A binder for this site on a bacterial DUF218 domain-containing protein faces a mixed chemical problem. Helices and loops set nonpolar side chains beside arginines and glutamates, so covering the oily surface also means accommodating charges that would otherwise sit in water.

The target sequence is: MPSSDADLNTVARFLARRDELEPVDLIVLLGSSLLVTAKAAAEALDQGLADEILVSGGIGHSTPWLYESVRGCPDLNSIPVDGRPEAEIIADVLTVRHGVPAEKILIENRSTNCGSNALECKRLLADLGRSPRSLLLIQDPTMQRRTHASFERSWRGEAAPQFISHAPFVPEMVDGVLHPEDQWPFERFLSLLLGEIPRLQDAPAGYGPKGRDFIEHVDIPREVMDAHARVSTT

The starting binder is a nanobody: QVQLQESGGGLVQAGGSLRLSCAASGYTDGINVMGWYRQAPGKEREFVAAITSGGITRYADSVKGRFTISRDNAKNTVYLQMNSLKPEDTAVYYCAAFSIYPDGYRYWGQGTQVTVSS

Backbone model:
């Protein structure tokens, strides 16, 4: 029988979608508590993959964890956090830590979850008269696959951009230690990771068309479903 | 949407034991992690222990070997058995629950005082 580390890793590899990078019309950086996502977006911009970053995130489930992440960084102590939308804080991280010029950053700060991230980004782009043909989506690795499906859902029945997903890393358990270290409190990581499979599952309680209809249908491999079941039940 | 009710706090002499309980009510179908945090006067709230619905546990280094977390999934209740208590364990202990529906929000209980006298 695979160890719980092996089963957690099977789920993580599935969730942390990493498509091949290529030039796109716009980088979309989704709000989370992981400052490494801002680093990934800044690197993509510096490599010339796009000319602008749209940062998306209001007040949501990851907001208190983002506040803690920023407070833990001495180089970011100039950035106020309390009561602020994620996108504004993350935009400050891009400018303060990564030197991204403010004129290259667009802000969507009304969304509260992955589904509303996609919808509010679509609305903002329409309001600005923008019609990007391709988007690079950068998100917390545990939420990357669902974020992709959320963006597909927002353009259902319309000519959609090409979406390219880039989780900044693939989480891996080795001998009971999560790598890379210090990205999340471990209990937070477990809740996010194991919660994503029920959210993705296209069933009445899930977020797919047969449930809450927040995302497009996602095919979940049997191996991933089995690994999740082994670690979620006693 | 999720309500958490702690119980079992109190005053105990160093070396003693207490058992905390936390029952979840309201919309509990999506709770996948439950745990305990604590906050001593003048300090930040800190992690103590957590348990998944599948029985995976994690403990803060300061409590390993002394505290045991357990869970009754049918009752949506988490327990913290605290043995070999020390004065530095004195804090308000907060129950936490993580729900997958909606997205991964953390819910807090009201806290229960644990005081360990020397």
């Amino acid at each position: 029988m695979p160890s719980s580390d092996a089963d957690l890793n099977t789920v993580a590899r599935f969730l942390a979608r990493r498509d091949e990078l290529e030039p796109v019309d716009l980088i979309v950086l989704l709000g989370s508590s992981l400052l490494v996502t801002a680093k990934a977006a800044a690197e993509a911009l510096d490599q010339g993959l796009a000319d602008e970053i749209l940062v998306s995130g209001g007040i949501g489930h990851s907001t208190p964890w983002l506040y803690e992440s920023v407070r833990g960084c001495p180089d970011l102590n100039s950035i106020p956090v309390d009561g602020r939308p994620e996108a504004e804080i993350i935009a400050d991280v891009l400018t303060v830590r990564h030197g991204v010029p403010a004129e290259k950053i667009l802000i969507e700060n009304r969304s509260t979850n992955c589904g509303s991230n996609a919808l509010e980004c679509k609305r903002l782009l329409a309001d600005l008269g923008r019609s990007p043909r391709s988007l690079l989506l950068i998100q917390d690795p545990t939420m990357q696959r669902r974020t992709h499906a959320s963006f597909e859902r927002s353009w259902r029945g319309e000519a959609a951009p090409q979406f390219i997903s880039h989780a900044p890393f693939v989480p891996e358990m080795v001998d009971g230690v999560l790598h890379p270290e210090d990205q999340w409190p471990f209990e937070r990581f477990l809740s996010l990771l194991l919660g994503e499979i029920p959210r993705l599952q296209d069933a009445p309680a899930g977020y797919g068309p047969k449930g809450r209809d927040f995302i497009e249908h996602v095919d979940i491999p049997r191996e991933v479903m089995d690994a999740h079941a082994r670690v979620s039940t006693t | 949407q999720v309500q958490l009710q702690e119980s079992g706090g109190g005053l105990v002499q160093a070396g003693g034991s207490l058992r905390l309980s936390c029952a979840a009510s309201g919309y509990t179908d999506g709770i996948n992690v439950m745990g305990w945090y604590r906050q001593a006067p003048g300090k930040e709230r800190e992690f103590v222990a957590a348990i998944t619905s599948g029985g995976i546990t994690r403990y803060a280094d300061s409590v390993k070997g002394r505290f045991t977390i357990s869970r009754d999934n049918a009752k949506n209740t988490v327990y913290l058995q605290m043995n070999s208590l020390k004065p530095e364990d004195t804090a308000v202990y907060y129950c936490a629950a993580f729900s997958i529906y909606p997205d991964g929000y953390r819910y807090w209980g009201q806290g229960t005082q644990v005081t360990v006298s020397s």

Residues are numbered sequentially along each chain, not by an antibody scheme. All structures and effects on binding are computed, so they are plausible estimates rather than measurements.

Initially, the binder's N32, V33, Y37, F47, T52 and F98 cover the target helix bearing E187, L190 and S191. The second binding loop, CDR2, extends toward the target's C-terminus, while the third, CDR3, reaches target H61, W65, R146 and R199.

In the first round, D103->G yields a binder predicted to grip the target far less firmly than the starting design. The CDR3 aspartate forms salt bridges with target R146 and R199, hydrogen-bonds to Y207 and rests against H61. Glycine has no side chain to do this work, which probably explains why the variant cannot be placed reliably.

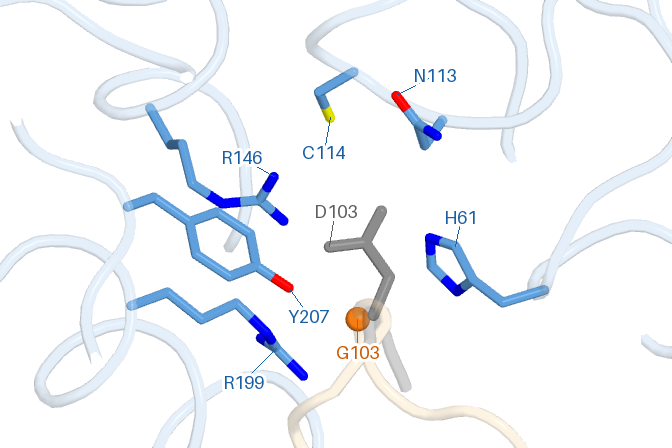
D103->G laid onto the earlier pose, with the old residue gray, the new one orange, and target residues including R146, R199 and Y207 blue. Each close-up shows one of several predicted models, with close polar atoms joined by dashes; some don't hold up in repeat predictions, and the text doesn't count them.

For the V33->H + R58->F + G104->S variant, the modelled interface binds much worse. Beforehand, binder V33 lies against target L190 and S191, binder R58 meets target F186 and the G176 backbone, and the binder's G104 backbone hydrogen-bonds to target R188. The variant has no dependable pose, and the blame cannot be divided among its mutations.

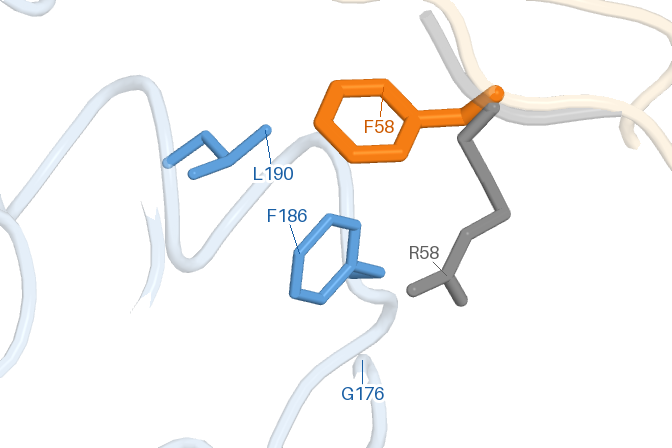
R58->F superimposed on the earlier pose, beside target G176, F186 and L190.

With G104->L, predicted binding weakens sharply. The model no longer settles on a placement, leaving the hydrogen bond to target R188 in doubt. Glycine fits tight spaces and permits unusual backbone angles, and CDR3 may need either property here.

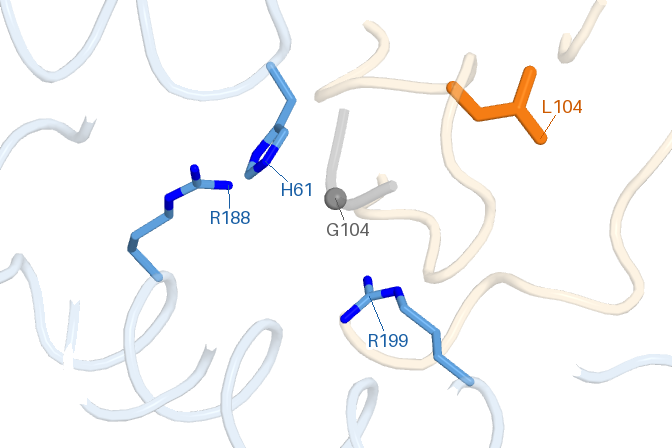
G104->L laid onto the earlier pose, near target H61, R188 and R199.

Binding after S99->D is predicted to improve, and the mutation is carried forward. This CDR3 serine only grazes target R199, and the aspartate makes no lasting target contact, while binder I100 stops packing against R199. The contacts do not explain the gain, though longer-range attraction to the target's arginines is possible.

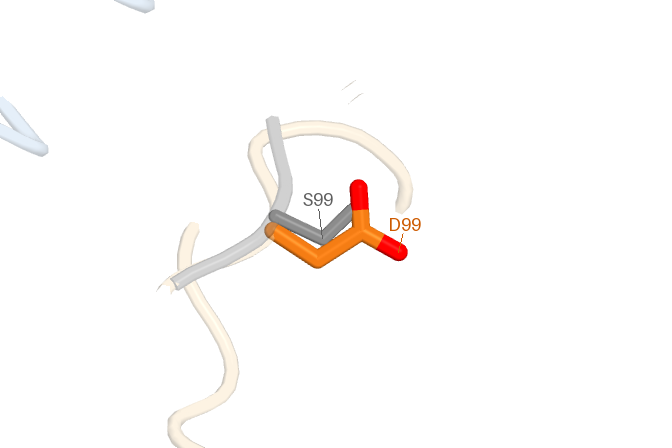
S99->D, with no target residue close enough to be drawn.

R106->Q yields a binder expected to hold the target far less firmly than the best design so far. Either side chain lies against target W65, so packing alone offers no explanation. The positive charge may matter: this CDR3 arginine pairs with target E68 in the starting model, although that bridge is not evident just before this round.

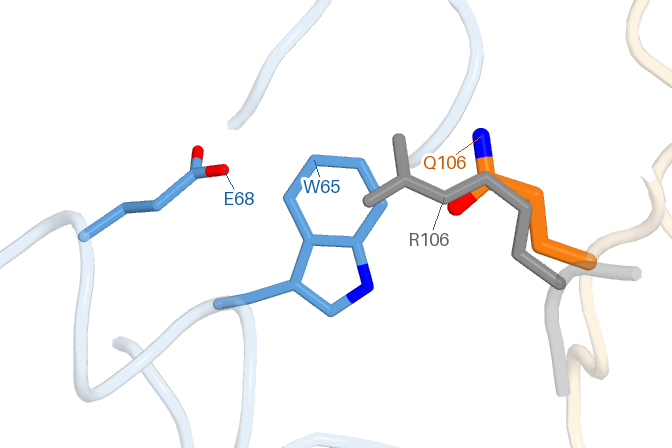
R106->Q beside target W65 and E68.

For the D103->L variant, the computed interface binds far worse. No credible pose replaces the one in which aspartate engages target H61, R146, R199 and Y207. Since leucine supplies bulk yet fares as glycine does, the carboxylate is probably what this arginine-lined spot requires.

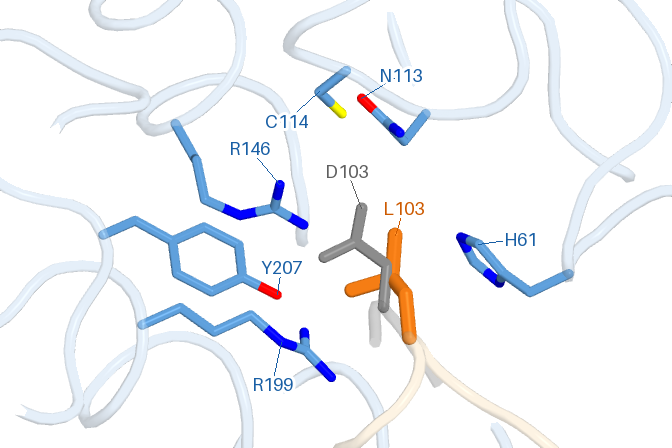
D103->L among target H61, R146, R199 and Y207.

With T52->E, modelled binding falls steeply. The CDR2 threonine sits against target L190, whereas the glutamate variant finds no reliable placement. A longer, charged side chain would plausibly crowd this nonpolar surface and shed water without compensation.

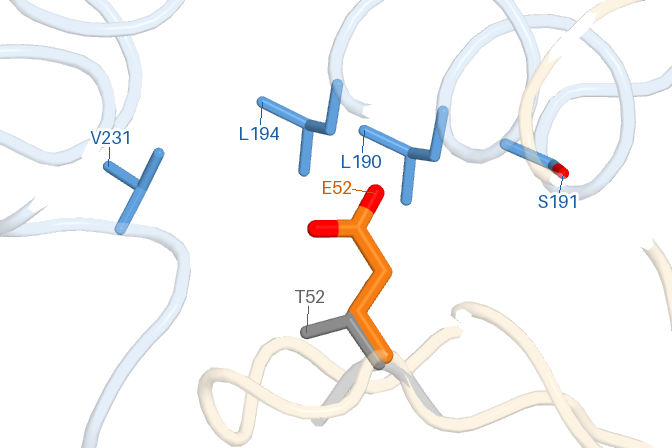
T52->E overlaid on the earlier pose, with target L190, S191, L194 and V231.

Binding after I100->Y + Y105->H + R106->Y is predicted to deteriorate greatly. In the best design so far, these CDR3 positions respectively cover target G195 and P198, G60 and H61, and W65. The new arrangement is too uncertain to read, and no single mutation can be held responsible.

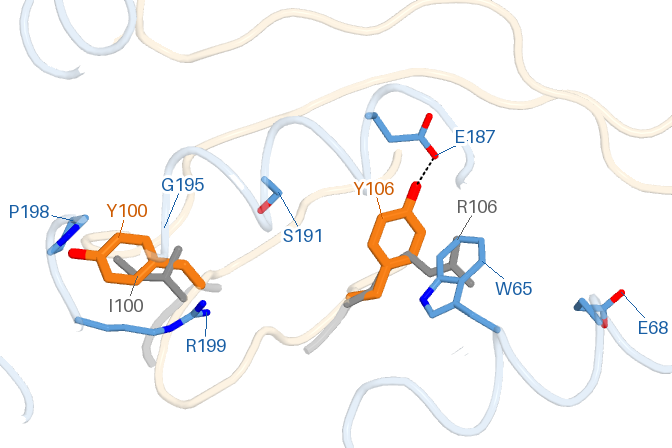
I100->Y + R106->Y, with target residues including W65, E68, G195 and P198.

I100->T yields a binder with a much looser predicted grip. Isoleucine covers target G195 and P198 while its backbone hydrogen-bonds to R199; with threonine, the complex is poorly defined. A glycine and a proline offer a shallow, largely nonpolar surface that a smaller, more polar residue may cover badly.

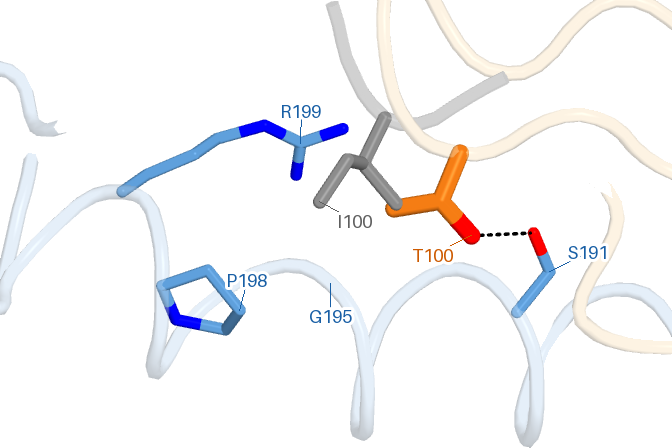
I100->T near target S191, G195, P198 and R199.

For the T52->A variant, the interface is predicted to bind better, and the mutation joins S99->D in the best design so far. Alanine keeps the contact with target L190, which binder I56 now reaches too. Taken with the glutamate result, this suggests that a small side chain lets CDR2 settle against the helix.

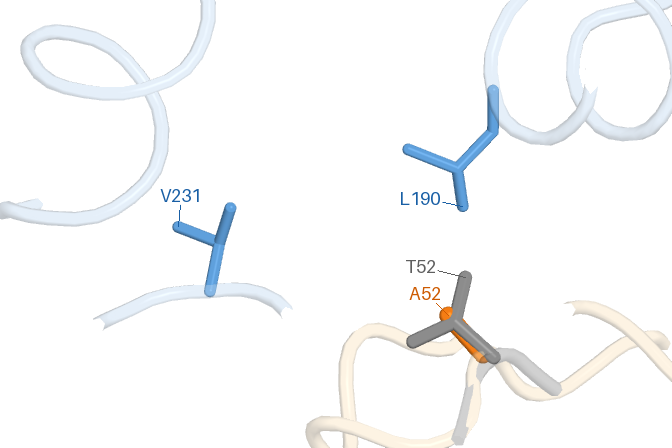
T52->A beside target L190 and V231.

With R58->K + I100->Y + P102->L, computed binding improves, and all three are kept. Lysine stays against target F186 but lacks arginine's hydrogen bond to G176. Tyrosine retains the contacts at position 100 and adds packing against target R199. Leucine rests on target H61, whereas proline merely brushed Y207.

Their neighbours adjust as well. Binder Y101 gains target R199, binder D103 trades target H61 for M143 and a backbone hydrogen bond to R188, and binder G54 loses its hydrogen bond to target S232. Broader CDR3 packing may outweigh the losses, but no mutation earns the credit alone. Evidently tyrosine at 100 is acceptable in this setting, despite its earlier showing in other company.

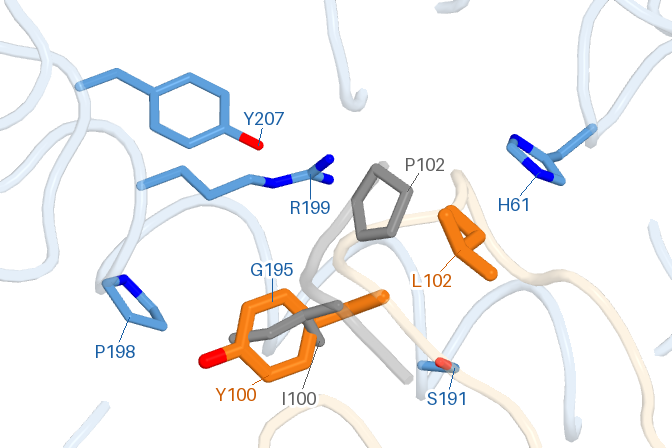
I100->Y + P102->L, with target residues including H61, P198, R199 and Y207.

Binding after I56->L + F98->L + G104->D is expected to deteriorate severely. Position 56 keeps target L8 but loses S4, L190 and V231, and position 98 loses target R188. The aspartate gains a hydrogen bond to target S191 and a salt bridge with R199, yet binder Y100 and Y101 stop packing against that arginine. The new polar contacts apparently cannot repay the lost packing.

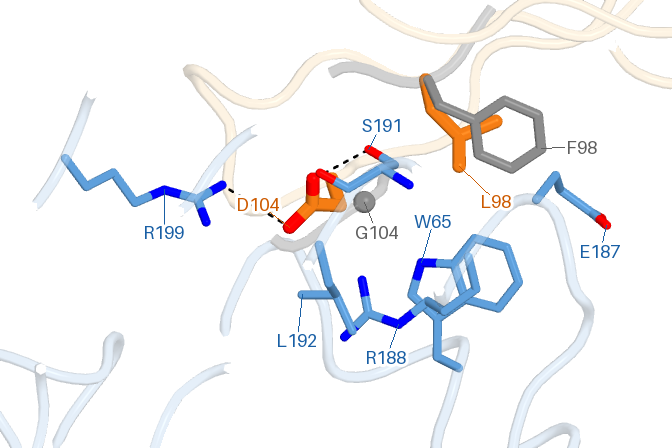
G104->D + F98->L, with target residues including W65, R188, S191 and R199.

I56->V + L102->Y + Y105->E yields a binder predicted to grip less firmly. Valine holds target L190 and V231 but no longer reaches S4 or L8. The new tyrosine and glutamate touch target H61, the latter adding a hydrogen bond, while binder G104 loses its hydrogen bond to target W65. Shorter reach at 56 may contribute, though this round does not isolate it.

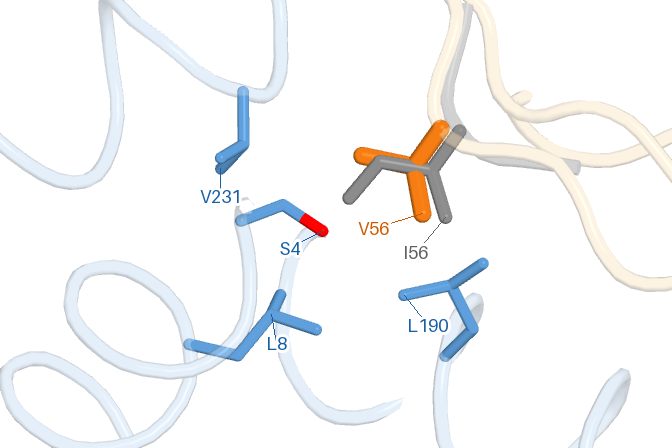
I56->V with target S4, L8, L190 and V231.

For the Y101->K variant, the modelled interface binds about the same, and tyrosine is retained. Its ring lies against target R199 and Y207, while lysine scarcely reaches R199. These CDR3 contacts therefore seem to add little overall.

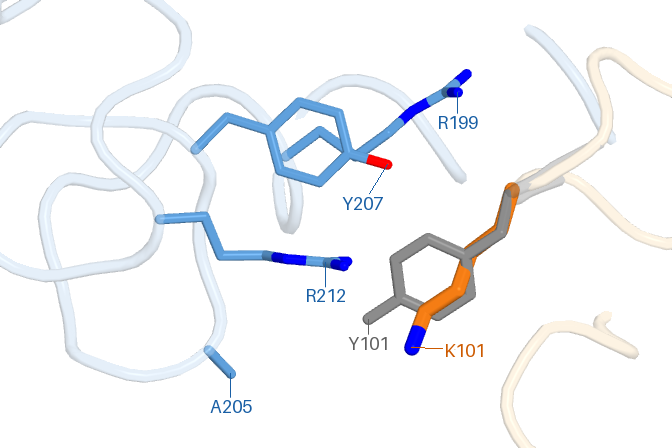
Y101->K near target R199, A205, Y207 and R212.

With G54->L, predicted binding weakens. This CDR2 glycine skims the target's last residues, V231 to T234, and leucine skims only T233 and T234. Such faint contacts explain little, although the loop may prefer glycine's flexibility.

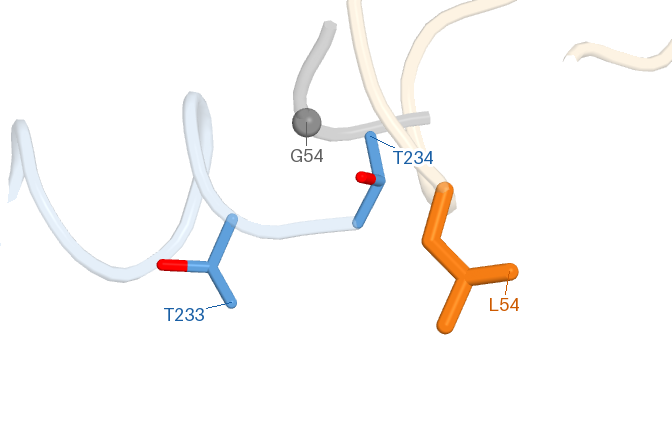
G54->L, with the old binder laid onto the new pose beside target T233 and T234.

Computed binding after I56->F + K58->N + G104->I deteriorates greatly. Beforehand, I56 nestles among target S4, L8, L190 and V231, binder K58 leans on target F186, and the binder's G104 backbone bonds to target W65. No trustworthy pose emerges afterward. Replacing G104 could suffice, as the leucine variant suggests, but the other mutations may contribute.

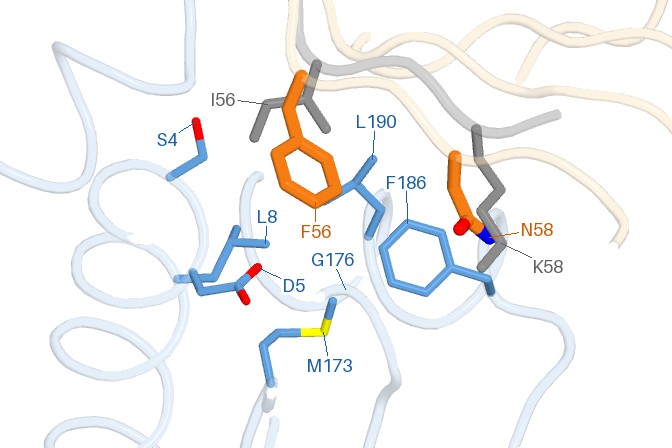
I56->F + K58->N, with target residues including S4, L8, F186 and L190.

S53->H yields a binder expected to grip about as firmly as the best design so far, and it is not adopted. Serine and histidine alike make only glancing contact with target S232 and T234, consistent with a tolerant CDR2 position at the rim.

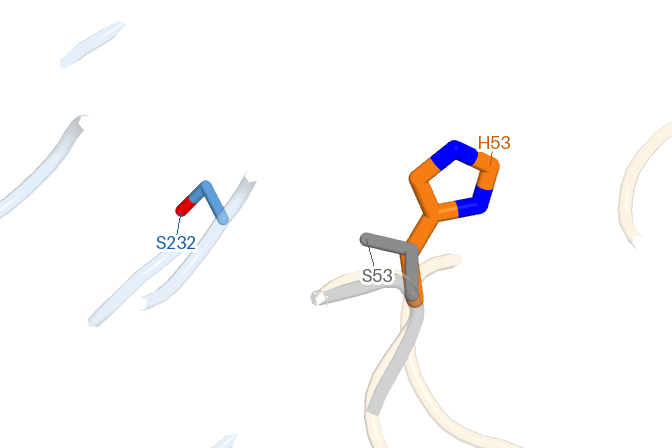
S53->H beside target S232.

The best design overall carries T52->A + R58->K + S99->D + I100->Y + P102->L. It is predicted to bind far better than the start, with a confidently modelled interface.

Its sequence is: QVQLQESGGGLVQAGGSLRLSCAASGYTDGINVMGWYRQAPGKEREFVAAIASGGITKYADSVKGRFTISRDNAKNTVYLQMNSLKPEDTAVYYCAAFDYYLDGYRYWGQGTQVTVSS

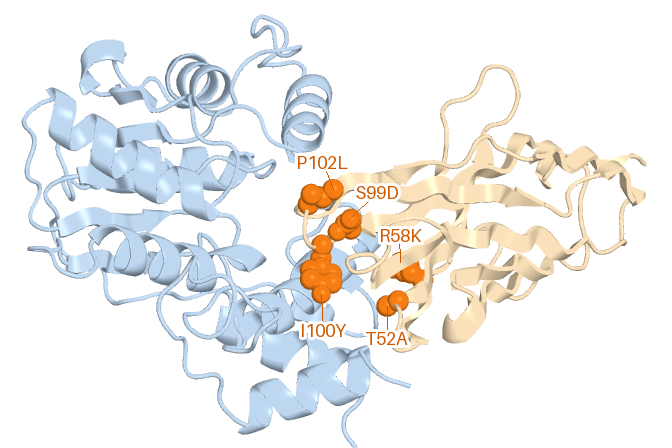
The whole final complex, with the target pale blue, the binder pale orange and side chains that differ from the start as orange spheres.

The predictions favor a binder that combines well-placed charges with closely fitted nonpolar surfaces. In CDR3, that means aspartate at 103 facing target R146 and R199, arginine at 106 beside target W65 and E68, and glycine at 104. They also favor a large hydrophobic or aromatic residue at 100 over target G195 and P198, and aspartate at 99 despite its lack of steady contact. In CDR2, a small residue at 52 suits target L190. Binder I56, K58, F98, L102 and Y105 supply further packing, though their evidence comes only from combined mutations, while N32, V33, Y37 and F47 continue to hold the central helix.

Binder positions 53 and 101 appear more forgiving. The changes to avoid are removing the charge at 103 or 106, adding a side chain at 104 or bulk at 54, placing a long acidic residue at 52, and putting a small polar one at 100.